Scientist: The target is toxin YhaV from Escherichia coli O6:H1: MDFPQRVNGWALYAHPCFQETYDALVAEVEALKGKDPENYQRKAATKLLAVVHKVIEEHITVNPSSPAFRHGKSLGSGKNKDWSRVKFGAGRYRLFFRYSEKEKVIILGWMNDENTLRTYGKKTDAYTVFSKMLKRGHPPADWESLTQETEESH

The starting binder is this nanobody: QLQLVESGGGLVQAGGSMRLSCAASGSSVNFLFGWHRQAPGKQRELVAAISSRGTNYDDSVKGRFTISRDNTKNTVYLQMNSLKVEDTAVYYCARLFYILSGDGHYWGQGTQVTVSS

In silico complex, binder last:
């Protein structure tokens, strides 16, 4: 999936934080395909990539305002409450995003992966990690900075 | 708009070395980029890939080829050493995207590498 593109009437963007995680997964799938073109689709990374695309195309871009994407207070309060997330992969994964109904824009901010466990420890949850990222401003928590940083990466 | 401009291809003797360059605009080279090659009558195949997290190589080029980047020039490189006749192909730089129904890669125009015995 390339970014930006239009999906279900939304302008869909990837912030660099999401793009880096997504690219790592794509690179893994491409390596698996190179090694075993007949069976790579059965591999965990390929199935995960398929689920990520399904989540974006069939859930996030269909109704980004769905209450199912609210995290409550898991990221704290203030600007962080405006972040949405989708859970997938039997609850192992979170994809965090923001949107503007007025502008019809969705920005994919970040998702956790196996590198998250390597970097922060096996028991560190995605909310803890993303909260720290937001405190560091990468991605920015506010819409204007997030939009600007996303546009500058394209 | 994403643009990829390749250079550095040509004729080289077996055992020799060559460096390919891919100047990018419209995308940071810190994202996923790759070199692919297509020999006559064969399918285009991944040779090497680079991202913020590391590098990957096809087994046929491991230890001989090195992919790298220079963020200040927004350029991706492929250093090819110990070249063999079977490395003869058109080499393509690509920004690697993936869609499950097909790939969405952006390709350069390609540069011919010919290895003579």
């Amino acid at each position: 999936m390339d970014f930006p593109q239009r999906v279900n009437g939304w302008a869909l963007y990837a912030h660099p934080c999401f793009q880096e995680t997504y690219d790592a997964l794509v690179a893994e799938v491409e390596a698996l395909k190179g090694k075993d073109p007949e069976n790579y689709q059965r591999k965990a990374a390929t199935k995960l990539l398929a689920v990520v695309h399904k989540v974006i195309e069939e859930h996030i871009t269909v109704n980004p305002s769905s209450p199912a994407f609210r995290h409550g207070k898991s990221l704290g309060s203030g600007k962080n409450k405006d972040w949405s997330r989708v859970k997938f992969g039997a609850g192992r994964y979170r994809l965090f995003f923001r949107y503007s109904e007025k502008e019809k824009v969705i920005i994919l901010g970040w998702m956790n992966d196996e590198n998250t466990l390597r970097t922060y420890g096996k028991k560190t949850d995605a909310y803890t990690v993303f909260s720290k990222m937001l405190k560091r401003g990468h991605p920015p928590a506010d819409w204007e900075s997030l939009t600007q940083e996303t546009e500058e990466s394209h | 708009q994403l643009q990829l401009v390749e250079s550095g291809g040509g004729l080289v003797q077996a055992g020799g070395s060559m460096r390919l360059s891919c100047a990018a605009s419209g995308s940071s080279v810190n994202f996923l980029f790759g070199w692919h090659r297509q020999a006559p009558g064969k399918q285009r195949e991944l040779v090497a890939a680079i991202s913020s997290r590391g590098t990957n190589y096809d087994d046929s080029v491991k230890g001989r080829f090195t992919i790298s980047r220079d963020n200040t020039k927004n350029t991706v490189y492929l250093q090819m050493n110990s070249l063999k006749v079977e490395d003869t192909a058109v080499y393509y730089c690509a920004r690697l995207f993936y869609i499950l129904s097909g790939d969405g890669h952006y390709w350069g125009q390609g540069t011919q590498v010919t290895v003579s015995s």

Colleague: All structures and outcomes here come from computational prediction, not from measurement.

Scientist: Numbering each chain sequentially, what does p.Gly26Tyr do in the binder's CDR1?

Colleague: Gly26 has no consistent contact with the target. The substitution is expected to hurt, so the starting design stays. The binder can no longer be placed reliably. Contacts don't explain this, though the loop may need glycine's flexibility.

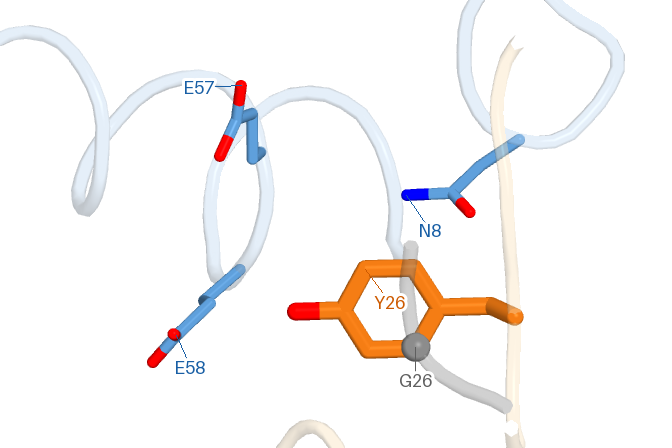
The p.Gly26Tyr site is overlaid near target Asn8, Glu57 and Glu58, with the old residue gray, the new one orange and the target blue. Throughout, dashed lines are the polar contacts of just the one model drawn; a bond that most other predictions lack is treated as absent in the text.

Scientist: What about p.Tyr98Arg in CDR3?

Colleague: Tyr98 lies against target Val26, Val29, Leu49 and His53, while its backbone hydrogen-bonds to target Tyr22 and the Met1 backbone. The calculation disfavors arginine, so tyrosine stays. No dependable pose emerges, probably because a charged side chain suits this largely hydrophobic patch poorly.

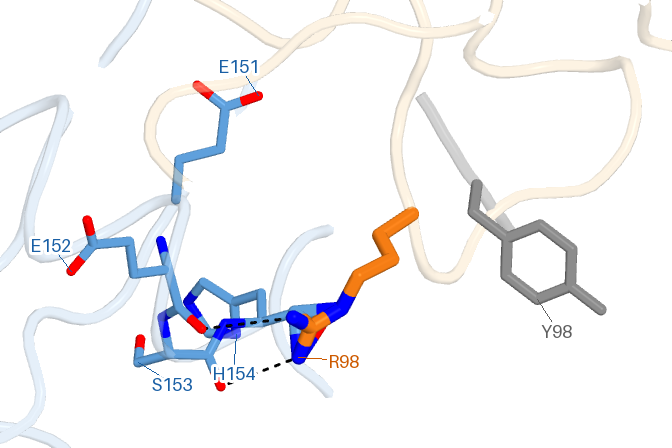
An overlay shows p.Tyr98Arg with target Glu151, Glu152, Ser153 and His154.

Scientist: And next door, p.Phe97Gln?

Colleague: Phe97 rests on target Met1 and Asp2. Glutamine is predicted to be beneficial, giving the best design so far. It only grazes Met1, while binder Leu100 gains contact with target Val7. A polar side chain may fit better beside the target's charged amino terminus.

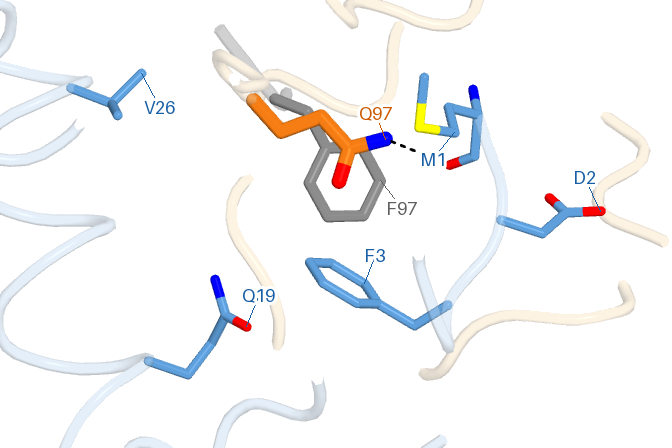
Here p.Phe97Gln appears with target Met1, Asp2, Phe3, Gln19 and Val26.

Scientist: Building on that, how does p.Arg95Leu fare?

Colleague: Arg95, in CDR3, forms a salt bridge with target Asp23. Leucine is expected to hurt badly and is dropped. The binder's placement becomes uncertain, plausibly because leucine cannot pair with an acidic residue.

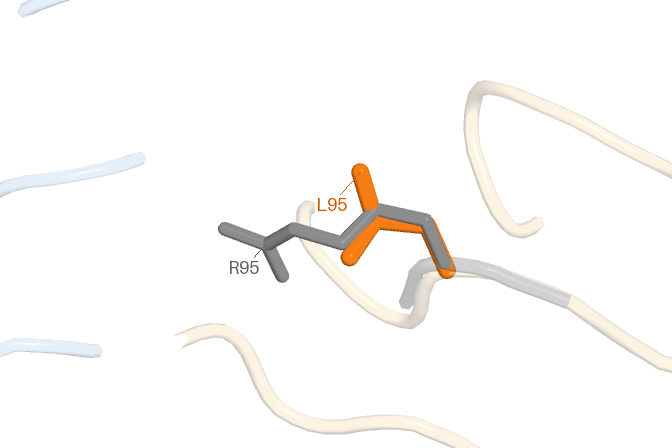
The p.Arg95Leu site is overlaid, with no target residue near enough to draw.

Scientist: Back in CDR1, what happens with p.Phe31Lys?

Colleague: Phe31 touches target Gln19. The calculation favors lysine, making this the best design so far. Lys31 just brushes target Phe3, Asp23 and His154. Elsewhere, binder Tyr98 gains contact with target Val29, binder Asp103 pairs with target Lys33, and binder Arg95 loses its bridge to Asp23. The benefit may come from these wider adjustments.

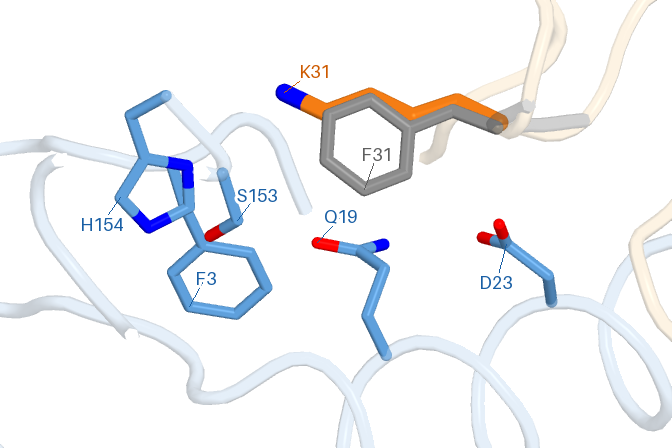
Target Phe3, Gln19, Asp23 and His154 are shown around p.Phe31Lys.

Scientist: What does removing a hydroxyl with p.Tyr98Phe do?

Colleague: Tyr98 now hydrogen-bonds to target Glu30, alongside its Met1 backbone bond and its packing against Val26, Val29 and Leu49. The substitution is predicted to be neutral, and tyrosine is retained. Phenylalanine preserves the backbone bond and packing, and still touches Glu30, suggesting that the hydroxyl is dispensable.

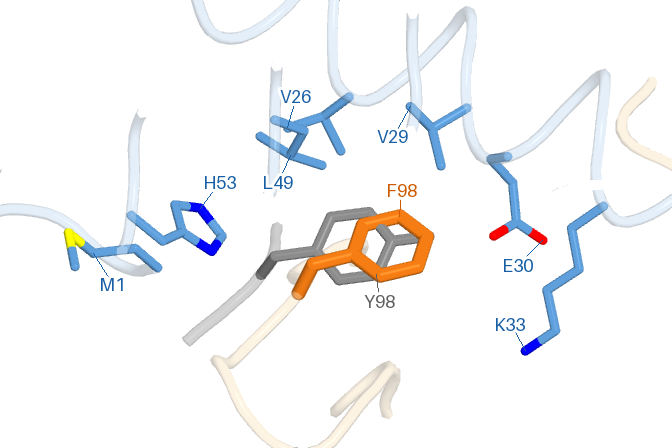
The view shows p.Tyr98Phe with target Met1, Val26, Val29, Glu30 and Leu49.

Scientist: Further along CDR3, what about p.Leu100Pro?

Colleague: Leu100 sits against target His53 and Glu57. Proline is predicted to be deleterious and is set aside. It reaches only His53, and binder Tyr98 trades its contacts with target Val29 and Glu30 for a backbone hydrogen bond to His53. Proline's rigid ring may reshape the loop.

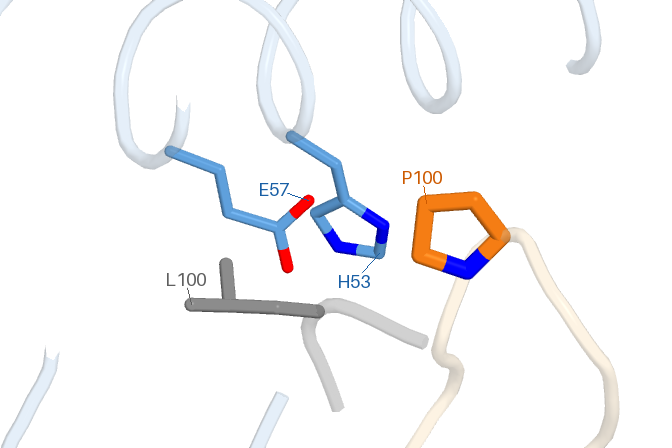
An overlay shows p.Leu100Pro beside target His53 and Glu57.

Scientist: And p.His105Glu, in the same loop?

Colleague: His105 leans on target Glu30 and hydrogen-bonds to it. Glutamate is strongly disfavored by the calculation and is not kept. The prediction settles on no reliable arrangement, likely because the acidic side chains would repel each other.

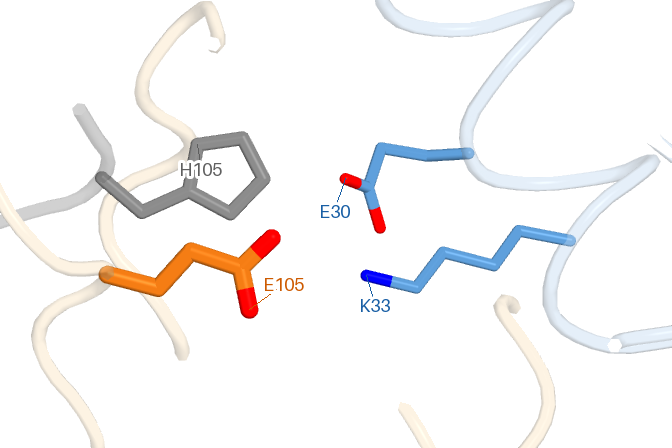
Target Glu30 and Lys33 are drawn with p.His105Glu.

Scientist: How does p.Lys31Tyr compare with the best design so far?

Colleague: Lys31 has only glancing contact with target Phe3, Asp23 and His154. Tyrosine is expected to make little difference, so lysine stays. The ring settles against target Pro16 and Gln19, and binder Asp59 pairs with target Lys35. However, binder Lys62 also nears that positive charge, and binder Tyr98 loses target Val29. Gains and losses may cancel.

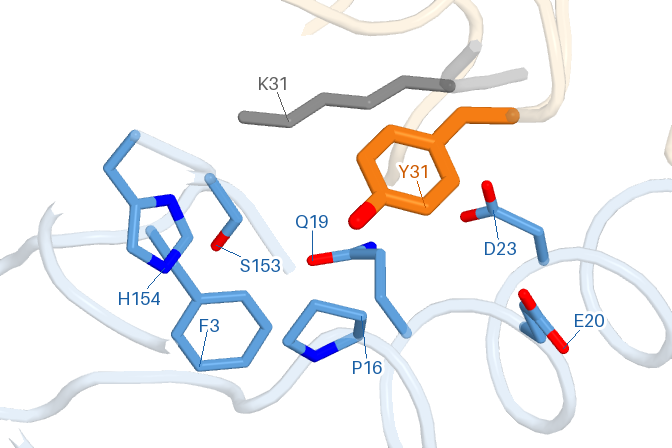
Here p.Lys31Tyr appears with target Phe3, Pro16, Gln19, Asp23 and His154.

Scientist: What about p.Lys31Asn instead?

Colleague: It replaces the same lightly touching lysine. This substitution is expected to hurt, so Lys31 remains. Asn31 meets target Gln19 and binder Arg95 regains target Asp23, but binder Leu46 and Arg53 lose their packing against target Glu30 and Ala24, respectively. Local contacts don't readily explain why lysine and tyrosine fare better here than phenylalanine and asparagine.

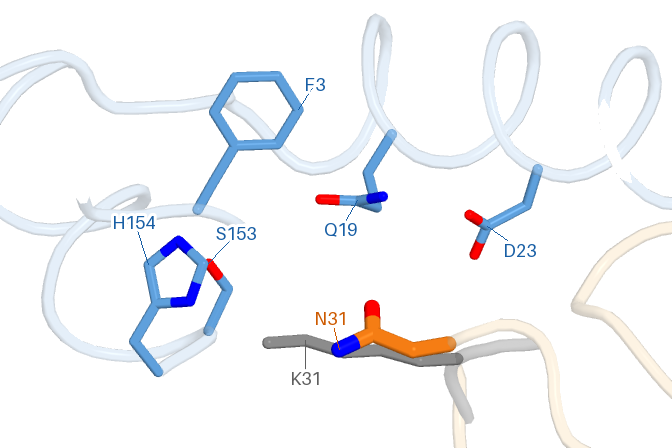
The view shows p.Lys31Asn with target Phe3, Gln19, Asp23 and His154.

Scientist: Returning to CDR3, what does p.Tyr98Leu do?

Colleague: Tyr98 covers target Val26, Val29 and Leu49, with hydrogen bonds to Glu30 and the Met1 backbone. Leucine is disfavored by the calculation, leaving tyrosine in place. It contacts target Tyr22, Val26, Leu49 and His53, but loses Val29 and those hydrogen bonds. Taken with phenylalanine and arginine, this suggests the site prefers an aromatic ring, and hydrophobicity alone is insufficient.

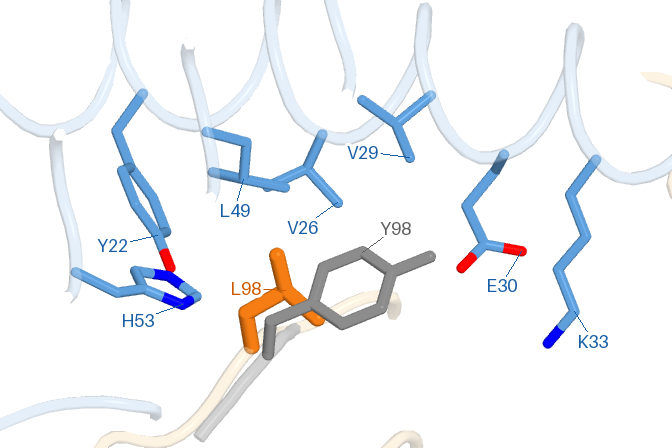
Target Tyr22, Val26, Val29, Leu49 and His53 are shown around p.Tyr98Leu.

Scientist: In CDR2, how does p.Ser52Asn fare?

Colleague: Ser52 scarcely reaches target Glu20. Asparagine is expected to help, and this becomes the best design so far. It rests against Glu20, probably because the longer polar side chain spans the gap.

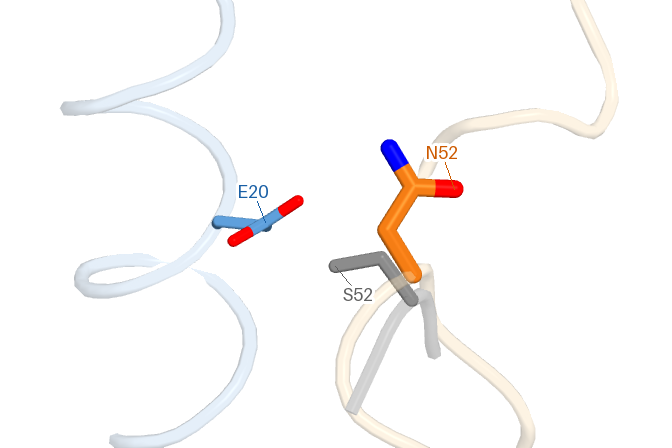
Here p.Ser52Asn is drawn beside target Glu20.

Scientist: With that included, what about p.Arg95Gln?

Colleague: In this design, Arg95 forms its salt bridge with target Asp2. Glutamine is predicted to be deleterious, so arginine stays. Gln95 finds no lasting partner, binder Leu32 loses its backbone hydrogen bond to target Asp23, and binder Asn52 leaves target Glu20. As with leucine, losing the positive charge is the likely cause.

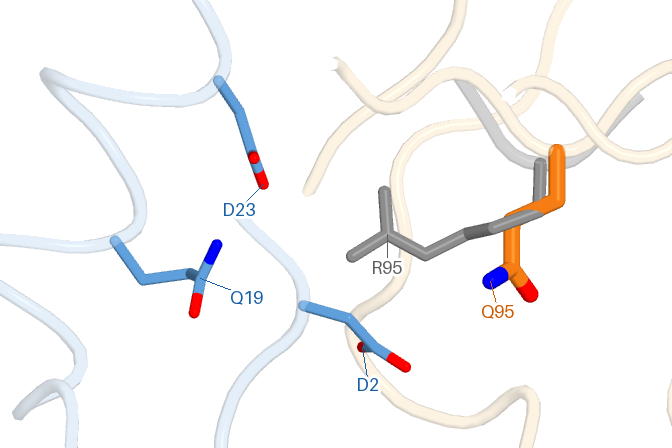
The view shows p.Arg95Gln with target Asp2, Gln19 and Asp23.

Scientist: And p.His105Asn?

Colleague: His105 still touches and hydrogen-bonds to target Glu30. The calculation strongly favors asparagine, which is carried forward. Asn105 keeps the hydrogen bond, and the binder shifts. Its framework residues His36 and Gln43 meet target Glu30 and Pro37, respectively, and its Gln97 settles against target Met1. Meanwhile, binder Leu32 loses its backbone bond to target Asp23 and its contact with Ala27, and binder Asn52 leaves target Glu20. A smaller, neutral hydrogen-bond donor may let the binder seat better, without the repulsion expected from glutamate.

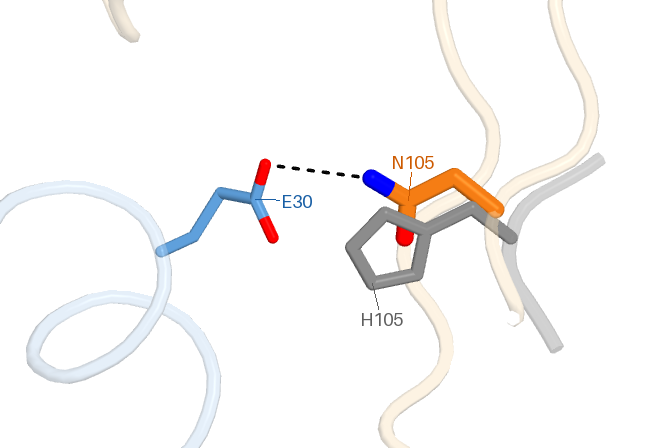
Target Glu30 is shown beside p.His105Asn.

Scientist: Which design is best overall?

Colleague: The one combining p.Phe31Lys, p.Ser52Asn, p.Phe97Gln and p.His105Asn is strongly favored over the start, and its interface is predicted with confidence: QLQLVESGGGLVQAGGSMRLSCAASGSSVNKLFGWHRQAPGKQRELVAAISNRGTNYDDSVKGRFTISRDNTKNTVYLQMNSLKVEDTAVYYCARLQYILSGDGNYWGQGTQVTVSS

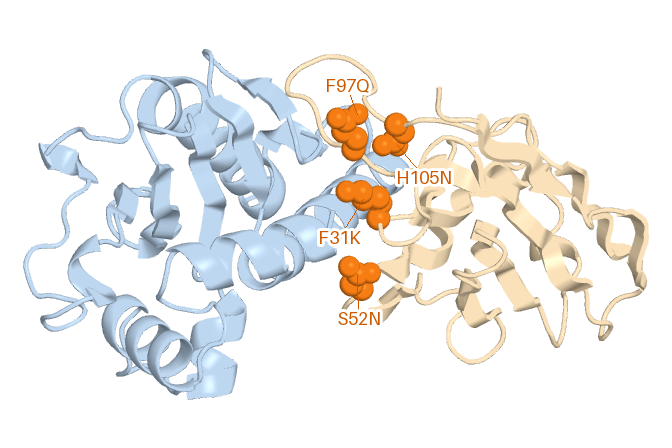
The whole final complex shows the target in pale blue and the binder in pale orange, with the substituted side chains as orange spheres.

Scientist: So what does this target want from a binder?

Colleague: The predictions favor an interface centered on CDR3. They prefer an aromatic residue at binder position 98, lying on target Val26, Val29, Leu49 and His53 with its backbone bonded to Met1. They also favor arginine at 95 near target Asp2 or Asp23, glutamine at 97 against the target's amino terminus, leucine at 100 on target Ala50 and His53, and a small neutral donor at 105 facing target Glu30.

Outside CDR3, lysine or tyrosine suits position 31, and asparagine is favored at 52, although its contact does not persist. In the final model, binder His36 and Leu46 also meet target Glu30, while binder Arg53 and Asp58 form salt bridges with target Glu20 and Lys35, respectively; no substitution tests these residues. The predictions argue most strongly against leucine at 95 and glutamate at 105. They also disfavor glutamine at 95, arginine or leucine at 98, proline at 100, tyrosine at 26, and phenylalanine or asparagine at 31.